The target is a heavy-metal-associated domain-containing protein from Bacteroidota.

Target sequence: MRSVKKSATMAIAIVTFLAFTAFTNYKTETVKIQTSAVCGSCESTLKTALSKVDGIKSVSLNVDNAVLTVKYDSKQADTDKIRKAISLAGYDADDVKADPTAYENLHSCCKKDAVH

Starting antibody Fv, with its heavy chain (HC) and light chain (LC) each numbered sequentially: VH: EVQLQESGPSLVKPSQTLSLTCSVTGDSISFYRWSWIRKFPGNKLEYMGYISQDGRTNYHPSLKSRISITRDTSKNQYYLQLNSVTTEDTATYYCASPIIGVWGAGTTVTVSS VL: DIVLTQSPATLSVTPGDSVSLSCRASQSIEAYLHWYQQKSHESPRLLIKYAKHLHSGIPSRFSGSGSGTDFTLSINSVETEDFGMYFCQQNENGIWTFGGGTKLEIK

Folding the sequences together gives this model.
Amino acid sequence: MRSVKKSATMAIAIVTFLAFTAFTNYKTETVKIQTSAVCGSCESTLKTALSKVDGIKSVSLNVDNAVLTVKYDSKQADTDKIRKAISLAGYDADDVKADPTAYENLHSCCKKDAVH
Amino acid sequence: EVQLQESGPSLVKPSQTLSLTCSVTGDSISFYRWSWIRKFPGNKLEYMGYISQDGRTNYHPSLKSRISITRDTSKNQYYLQLNSVTTEDTATYYCASPIIGVWGAGTTVTVSS
Amino acid sequence: DIVLTQSPATLSVTPGDSVSLSCRASQSIEAYLHWYQQKSHESPRLLIKYAKHLHSGIPSRFSGSGSGTDFTLSINSVETEDFGMYFCQQNENGIWTFGGGTKLEIK
């Protein structure tokens, strides 16, 4: 009787621990993508475009170095999806070139050849 | 905030493997794409390759048969391995993300008998 | 490989002079050209991105121009802190290459 109860209690604790560690191992990921963004209005454009992508939690542009910080749910998005979304917004994302049509539709101050 | 520091041997013999470490502080290595670049005597710079945020690599074709770039996210470090070195591999080696303007101080490696 | 040819190899100038440094690409690289400064015993410092965009914290006496194959870095009124090496770099095709450099030195 006592041996069976001890074994059942240990088995229940092990299952609960495994389920708990599975939930606690799931978290938001962060990636920092080099972009061709050159002005402050680029952040608004990028935020709007990436807000439409499932799994994106937050988007922040550092205008000084053109680095876009993206927090995302790793089950819904990944770095390839994020780079593609940046490209479709009209900006280069690491080695992924901007979509040509989206780039041409950017405000002139946001294009690569803009003078600041 | 983000800072890079190269470390490794200053002298390597021909035909050996050159191994360098870049230690990153100020942010997680997994957030960024990281590169190795070297400067030869005579002031020529060569881009060697990178490791991306998800751990995939891209190498300059001239080095592809000899180069390996890896990382250890628990140590916040990434590494260069260059096999079968010759005296022509004598250079100052930098870890960097050049377009965002972050560079290490560089480490000079001499390949000599 | 895309070859970047910088000229001249050396410029000797007096502080206060204005100078232009040339970078020519072996094929069109659109605006995918970047300029770096490297002083003795220092790591390279980014000056200009995408041919024309001044990097944050770089003095306004630096400027860049060009597209396609011909690019220029200009320094209006050279200061003593500007002496050193200048490199162009391209990343148009994912295989990054650097120019051979121009040394800016005091006359």
């Amino acid at each position: 009787m006592r041996s069976v109860k001890k074994s059942a209690t240990m088995a229940i604790a092990i299952v609960t621990f495994l389920a708990f560690t599975a939930f606690t191992n799931y978290k938001t990921e962060t990636v920092k993508i080099q972009t061709s963004a050159v002005c402050g209005s680029c952040e608004s454009t990028l935020k709007t475009a990436l807000s439409k992508v499932d799994g994106i939690k937050s988007v922040s542009l550092n205008v000084d170095n053109a680095v876009l910080t993206v927090k995302y749910d790793s089950k819904q998005a990944d770095t390839d999806k994020i780079r593609k979304a940046i490209s479709l917004a009209g900006y280069d994302a690491d080695d992924v070139k901007a979509d040509p049509t989206a780039y041409e539709n950017l405000h002139s101050c946001c294009k690569k050849d803009a003078v600041h | 905030e983000v800072q890079l520091q190269e470390s490794g041997p200053s002298l390597v013999k021909p035909s050996q493997t050159l191994s360098l470490t870049c230690s990153v502080t100020g942010d997680s290595i997994s957030f960024y794409r990281w590169s190795w670049i070297r400067k030869f005597p005579g002031n020529k710079l060569e881009y060697m390759g990178y490791i991306s945020q998800d751990g995939r690599t891209n190498y300059h074709p001239s080095l592809k048969s000899r180069i390996s770039i890896t990382r250890d996210t628990s140590k916040n470090q990434y590494y260069l391995q260059l096999n079968s070195v010759t005296t022509e591999d004598t250079a100052t080696y930098y870890c960097a993300s050049p377009i965002i303007g972050v560079w290490g101080a560089g480490t000079t490696v001499t390949v000599s008998s | 490989d895309i070859v970047l040819t910088q000229s001249p190899a050396t410029l000797s100038v007096t502080p206060g002079d204005s100078v232009s440094l040339s970078c020519r690409a072996s094929q069109s690289i659109e605006a995918y050209l970047h300029w770096y400064q490297q002083k003795s015993h220092e790591s390279p410092r980014l000056l200009i991105k995408y041919a024309k965009h001044l990097h944050s914290g770089i003095p306004s006496r630096f400027s860049g121009s060009g597209s396609g194959t011909d690019f220029t870095l200009s320094i209006n009124s050279v200061e003593t802190e500007d002496f050193g090496m200048y490199f162009c770099q391209q990343n148009e095709n994912g295989i990054w290459t650097f120019g051979g450099g121009t040394k800016l030195e005091i006359k």

All the structures and binding effects described here are computed predictions rather than measurements.

## Trial 1: LC Glu92 to Phe

Changing LC Glu92 to Phe, in CDR-L3, leaves the binder about as sticky toward the target as the starting design, according to the prediction. Glu lies against target Lys97, forming a salt bridge and a backbone hydrogen bond with it. Phe keeps only the backbone bond, which suggests the charge pair adds little. The starting design remains the baseline.

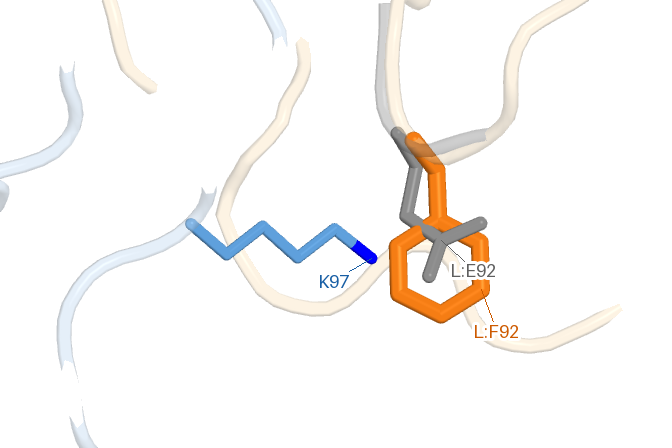
LC Glu92 to Phe beside target Lys97, with the old side chain in gray, the new one in orange and the target in blue. Each close-up shows one of several predicted models, with close polar atoms joined by dashes; the text counts only contacts that most of the models share.

## Trial 2: LC His53 to Arg

In the LC His53 to Arg variant, the binder's predicted hold on the target is stronger. In CDR-L2, His only rests against target Val38. Arg keeps that contact, reaches target Asp113 and hydrogen-bonds to the backbone of target Ser36, Ala37 and Lys112. Nearby, LC Lys52 gains a salt bridge with Asp113. A long side chain rich in hydrogen-bond donors seems well suited to these loops. Arg53 joins the baseline.

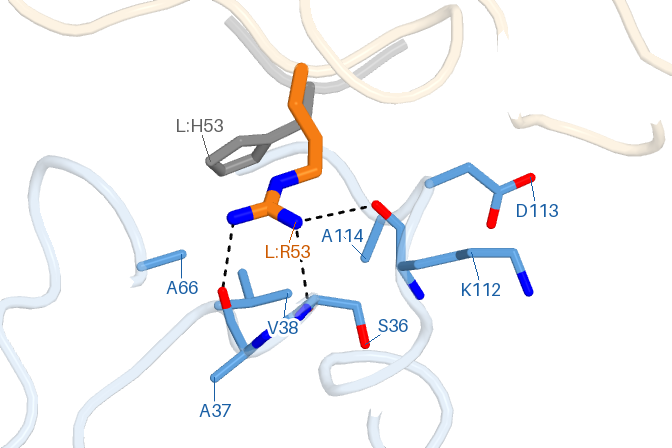
LC His53 to Arg among target Ser36, Ala37, Val38, Lys112 and Asp113.

## Trial 3: HC Ile100 to Leu

With HC Ile100 to Leu, the binder is expected to bind about as tightly as the baseline. This CDR-H3 residue trades contact with target Val67 for contact with target Asn65, apparently an even exchange between similar nonpolar side chains. Ile stays.

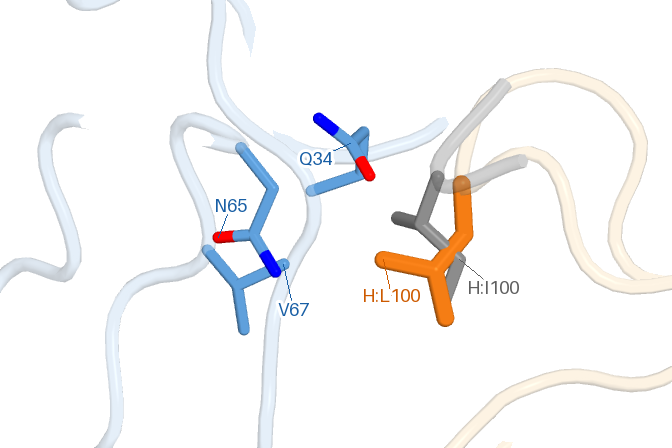
HC Ile100 to Leu near target Gln34, Asn65 and Val67.

## Trial 4: HC Arg33 to Ile and LC Ser56 to Arg

The variant combining HC Arg33 to Ile with LC Ser56 to Arg is predicted to bind less strongly than the baseline. In CDR-H1, Ile still touches target Asp94 but cannot replace Arg's salt bridge with target Asp95. In CDR-L2, the new Arg lies against target Asp64 as Ser did, without forming a salt bridge. The lost charge pair is a plausible cause, though neither change is tested alone. Both are dropped.

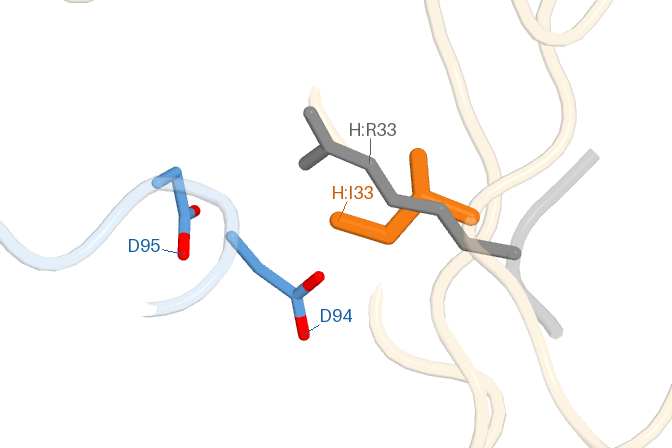
HC Arg33 to Ile beside target Asp94 and Asp95.

## Trial 5: LC Arg53 to Gly

Changing LC Arg53 to Gly is expected to lower affinity for the target. Gly makes no lasting contact, so the hydrogen bonds to the backbone of target Ser36, Ala37 and Lys112 disappear, as does the salt bridge from LC Lys52 to target Asp113. This supports the idea that Arg's reach anchors the loop, and Arg stays.

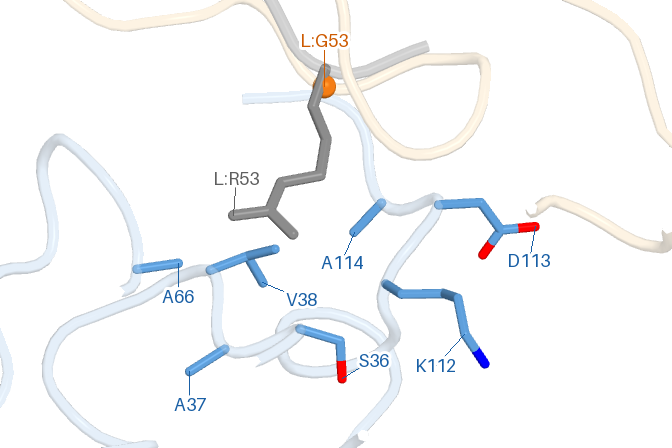
LC Arg53 to Gly among target Ser36, Ala37, Val38, Lys112 and Asp113.

## Trial 6: LC Tyr50 to Lys

LC Tyr50 is changed to Lys, and the predicted outcome is a steep decline in binding. The CDR-L2 ring sits against target Ser36 and Lys112. Lys gives up both contacts for a salt bridge with target Asp92, and farther away, HC Asp27 and HC Tyr32 lose their bonds to target Lys32. A flexible, charged chain is probably a poor substitute for a broad aromatic surface here. Tyr is retained.

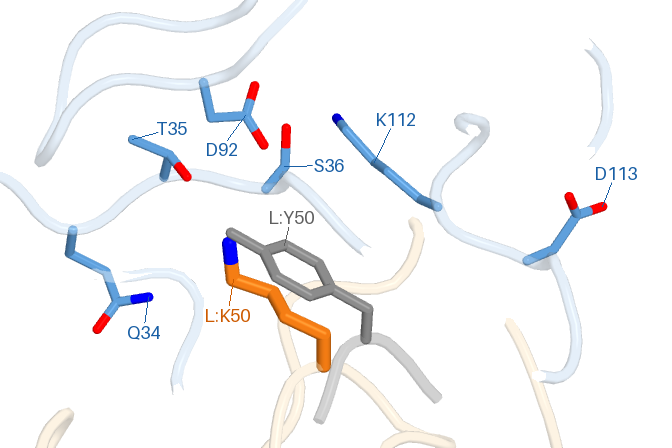
LC Tyr50 to Lys near target Ser36, Asp92 and Lys112.

## Trial 7: LC Asn91 to Asp and LC Trp96 to Ser

Together, LC Asn91 to Asp and LC Trp96 to Ser make the modelled binder far less sticky toward the target. In CDR-L3, Asn only grazes target Gln34, and Trp only grazes target Asp95. Asp gains a backbone hydrogen bond to target Lys97, Ser makes no stable contact, and LC Glu92 loses its salt bridge with Lys97.

That bridge was dispensable in trial 1, so the contacts do not explain the drop. Trp may support the antibody's own structure, but the two changes cannot be separated. Neither is kept.

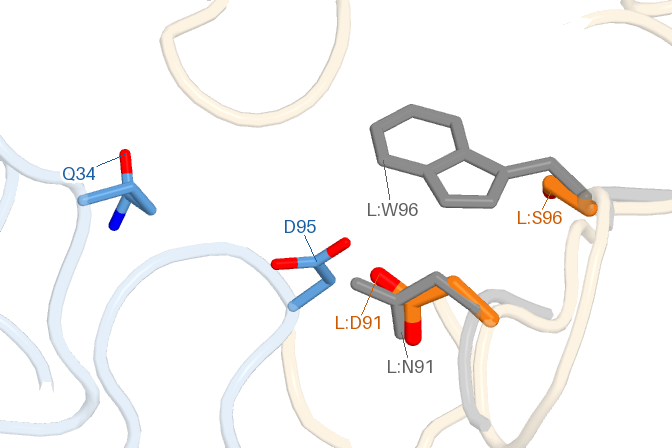
LC Asn91 to Asp and LC Trp96 to Ser, with target Gln34 and Asp95.

## Trial 8: LC Glu30 to Tyr

In the LC Glu30 to Tyr variant, the computed hold on the target is much weaker. This CDR-L1 Glu merely brushes target Lys97, and Tyr finds no steady partner. Meanwhile, LC Arg53 loses its hydrogen bonds to the backbone of target Ser36 and Lys112. The damage may therefore be indirect, or reflect the loss of a negative charge near target lysines. Glu stays.

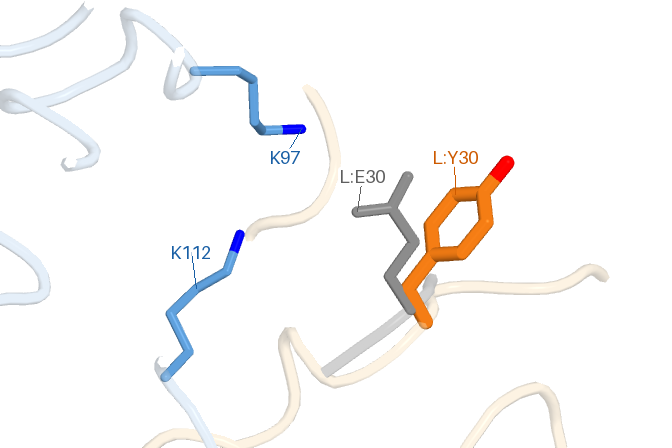
LC Glu30 to Tyr near target Lys97 and Lys112.

## Trial 9: HC Phe31 to Trp and LC Lys52 to Trp

With HC Phe31 to Trp and LC Lys52 to Trp, the binder is expected to bind less tightly. HC Trp31 reproduces Phe's contacts with target Thr30 and Lys32. LC Trp52 gives up the salt bridge with target Asp113, spreads across target Val38, Lys112, Ala114 and His116, and hydrogen-bonds to the target backbone. Elsewhere, HC Asp27 and HC Tyr32 lose their bonds to target Lys32, and LC Arg53 its bond to target Lys112.

The added surface apparently fails to repay the lost polar bonds, though either change could be responsible. The baseline stands.

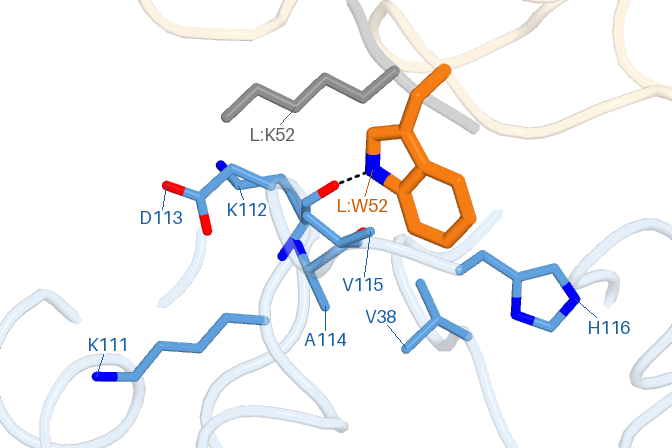
LC Lys52 to Trp beside target Val38 and the stretch from Lys111 to His116.

## Trial 10: HC Ile99 to Leu and LC Gly94 to Ser

The variant carrying HC Ile99 to Leu and LC Gly94 to Ser is predicted to bind more strongly than the baseline. In CDR-H3, Leu rests against target Gln34 just as Ile did. In CDR-L3, neither Gly nor Ser engages the target consistently. LC Lys52 does settle against target Asp113, but the contacts offer little explanation, and neither change can take sole credit. Both enter the baseline.

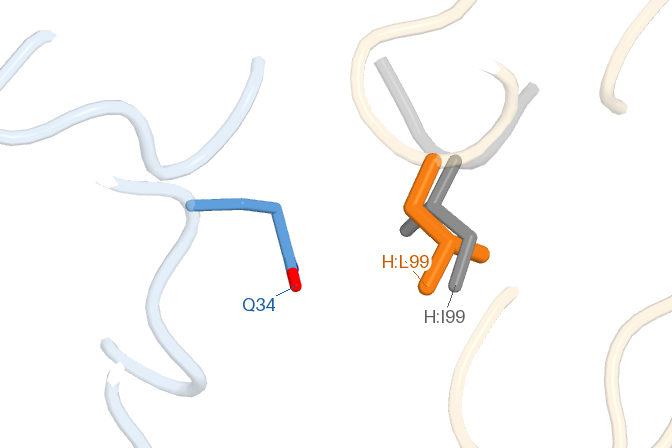
HC Ile99 to Leu beside target Gln34.

## Trial 11: HC Asp27 to Tyr

Changing HC Asp27 to Tyr is expected to lower affinity sharply. In CDR-H1, Asp forms a salt bridge with target Lys32, whereas Tyr can only lean against it. HC Tyr32 also loses its hydrogen bond to that lysine, and other heavy-chain contacts with target Thr79 and Val67 fall away. The charge pair may help position this whole side of the interface. Asp is retained.

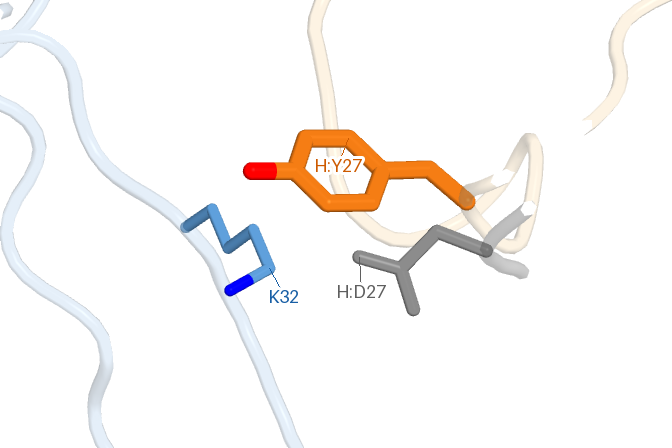
HC Asp27 to Tyr beside target Lys32.

## Trial 12: HC Gln53 to Asp

HC Gln53 is changed to Asp, and the computed result is a large decline in binding. From CDR-H2, Gln touches target Val31 and hydrogen-bonds to target Arg83, Asp94 and the backbone of Lys32. Asp forms a salt bridge with Arg83 but puts a negative charge near Asp94, and HC Phe31 and HC Tyr32 lose their hydrogen bonds to Lys32. This site of mixed charge seems to prefer a neutral amide that can both donate and accept hydrogen bonds. Gln stays.

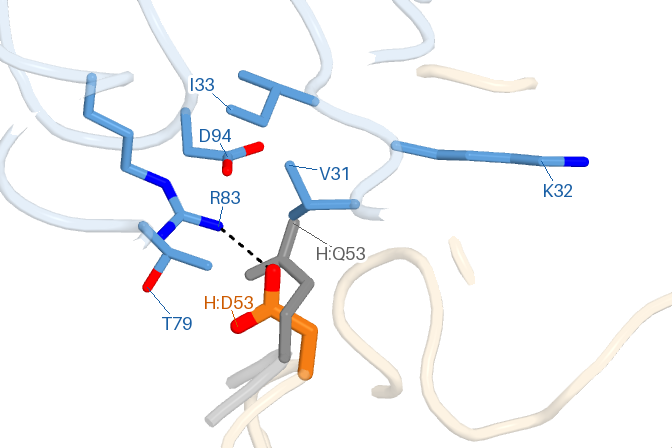
HC Gln53 to Asp among target Val31, Lys32, Arg83 and Asp94.

## Trial 13: LC Lys52 to Arg

In the prediction, LC Lys52 to Arg makes the binder neither noticeably more nor less sticky. Arg preserves the salt bridge with target Asp113 and the contact with target Val115, and adds a hydrogen bond to the Asp113 backbone. Either positive side chain appears to serve, and the baseline keeps Lys.

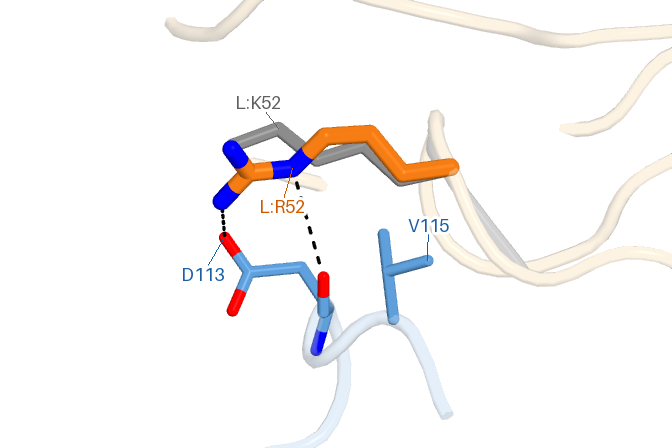
LC Lys52 to Arg beside target Asp113 and Val115.

## Trial 14: HC Gln53 to Trp

In the HC Gln53 to Trp variant, the predicted hold on the target is weaker. Trp lies across target Arg83, Asp94 and Asp95 but makes none of Gln's hydrogen bonds, and HC Phe31 and HC Tyr32 again lose theirs to target Lys32. The cost is smaller than with Asp, perhaps because no charges repel, but bulk does not seem to replace the polar network. Gln remains.

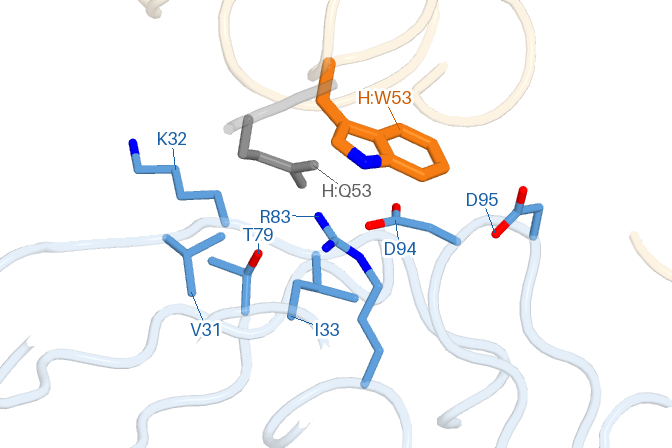
HC Gln53 to Trp among target Lys32, Arg83, Asp94 and Asp95.

## Trial 15: HC Phe31 to Gly

With HC Phe31 to Gly, the binder is expected to bind less tightly. The backbone hydrogen bond from CDR-H1 to target Lys32 survives, but the ring that covered target Thr30 and Lys32 is gone. The side chain's fit against this strand therefore seems to count, although Gly may also loosen the loop. Phe is kept.

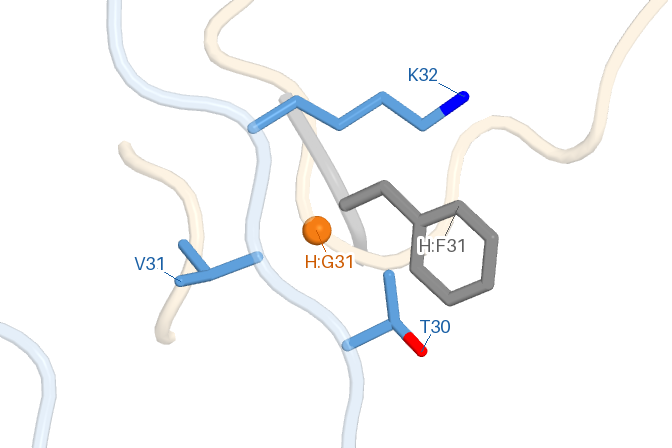
HC Phe31 to Gly beside target Thr30, Val31 and Lys32.

## Trial 16: LC Glu92 to Leu

The LC Glu92 to Leu variant is predicted to bind about as strongly as the baseline. Like Phe earlier, Leu loses the salt bridge with target Lys97 and keeps the backbone hydrogen bond. Side-chain identity appears to matter little here, and Glu stays.

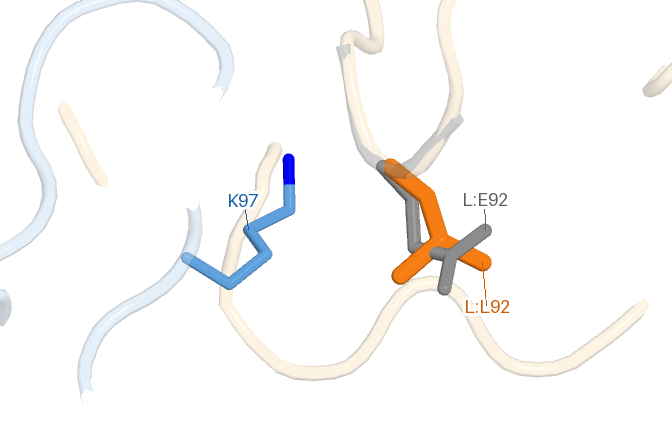
LC Glu92 to Leu beside target Lys97.

## Trial 17: HC Ile100 to Gln

Changing HC Ile100 to Gln is expected to raise affinity for the target. Ile touches target Val67, and Leu reached target Asn65 instead. Gln touches both and adds a backbone hydrogen bond to target Gln34. Its longer, polar side chain probably lets CDR-H3 sit more snugly on this partly polar patch. Gln100 joins the baseline.

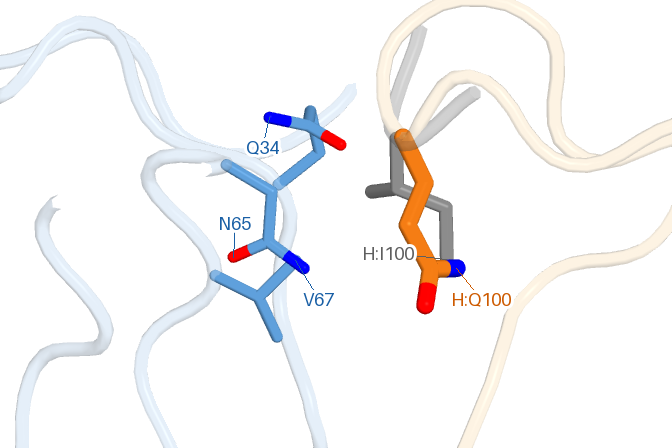
HC Ile100 to Gln near target Gln34, Asn65 and Val67.

## What this target wants

The best design overall carries LC His53 to Arg, LC Gly94 to Ser, HC Ile99 to Leu and HC Ile100 to Gln. It is predicted to bind far better than the starting design, with a confidently modelled interface.

Final sequence: VH: EVQLQESGPSLVKPSQTLSLTCSVTGDSISFYRWSWIRKFPGNKLEYMGYISQDGRTNYHPSLKSRISITRDTSKNQYYLQLNSVTTEDTATYYCASPLQGVWGAGTTVTVSS VL: DIVLTQSPATLSVTPGDSVSLSCRASQSIEAYLHWYQQKSHESPRLLIKYAKRLHSGIPSRFSGSGSGTDFTLSINSVETEDFGMYFCQQNENSIWTFGGGTKLEIK

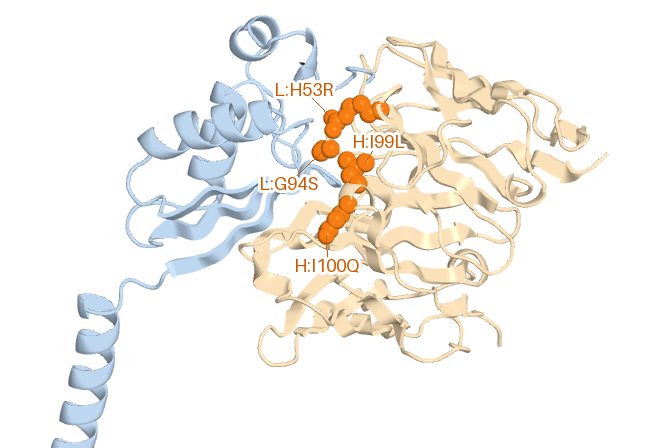
The whole final complex, with the target in pale blue, the binder in pale orange and the side chains that differ from the start as orange spheres.

On the heavy chain, the predictions favor surrounding target Lys32 with an acid at HC 27, a Phe ring at HC 31 and a hydrogen bond from HC Tyr32. They favor neutral Gln at HC 53, between target Arg83 and Asp94, and at HC 100, beside target Asn65 and Val67. Arg at HC 33, paired with target Asp95, is probably worth keeping.

On the light chain, they favor an aromatic ring at LC 50 against target Ser36 and Lys112, Lys or Arg at LC 52 for target Asp113, and Arg at LC 53 to bond with the target's loop backbones. LC 92 tolerates varied side chains, while HC Leu99 and LC Ser94 are supported only as a pair.

The predictions argue against trading hydrogen-bond networks for bulk, stripping anchoring residues down to Gly, or gaining a salt bridge at the cost of an existing fit. They also advise care with LC Glu30 and the LC Asn91 and Trp96 pair, where changes are costly despite little direct contact with the target.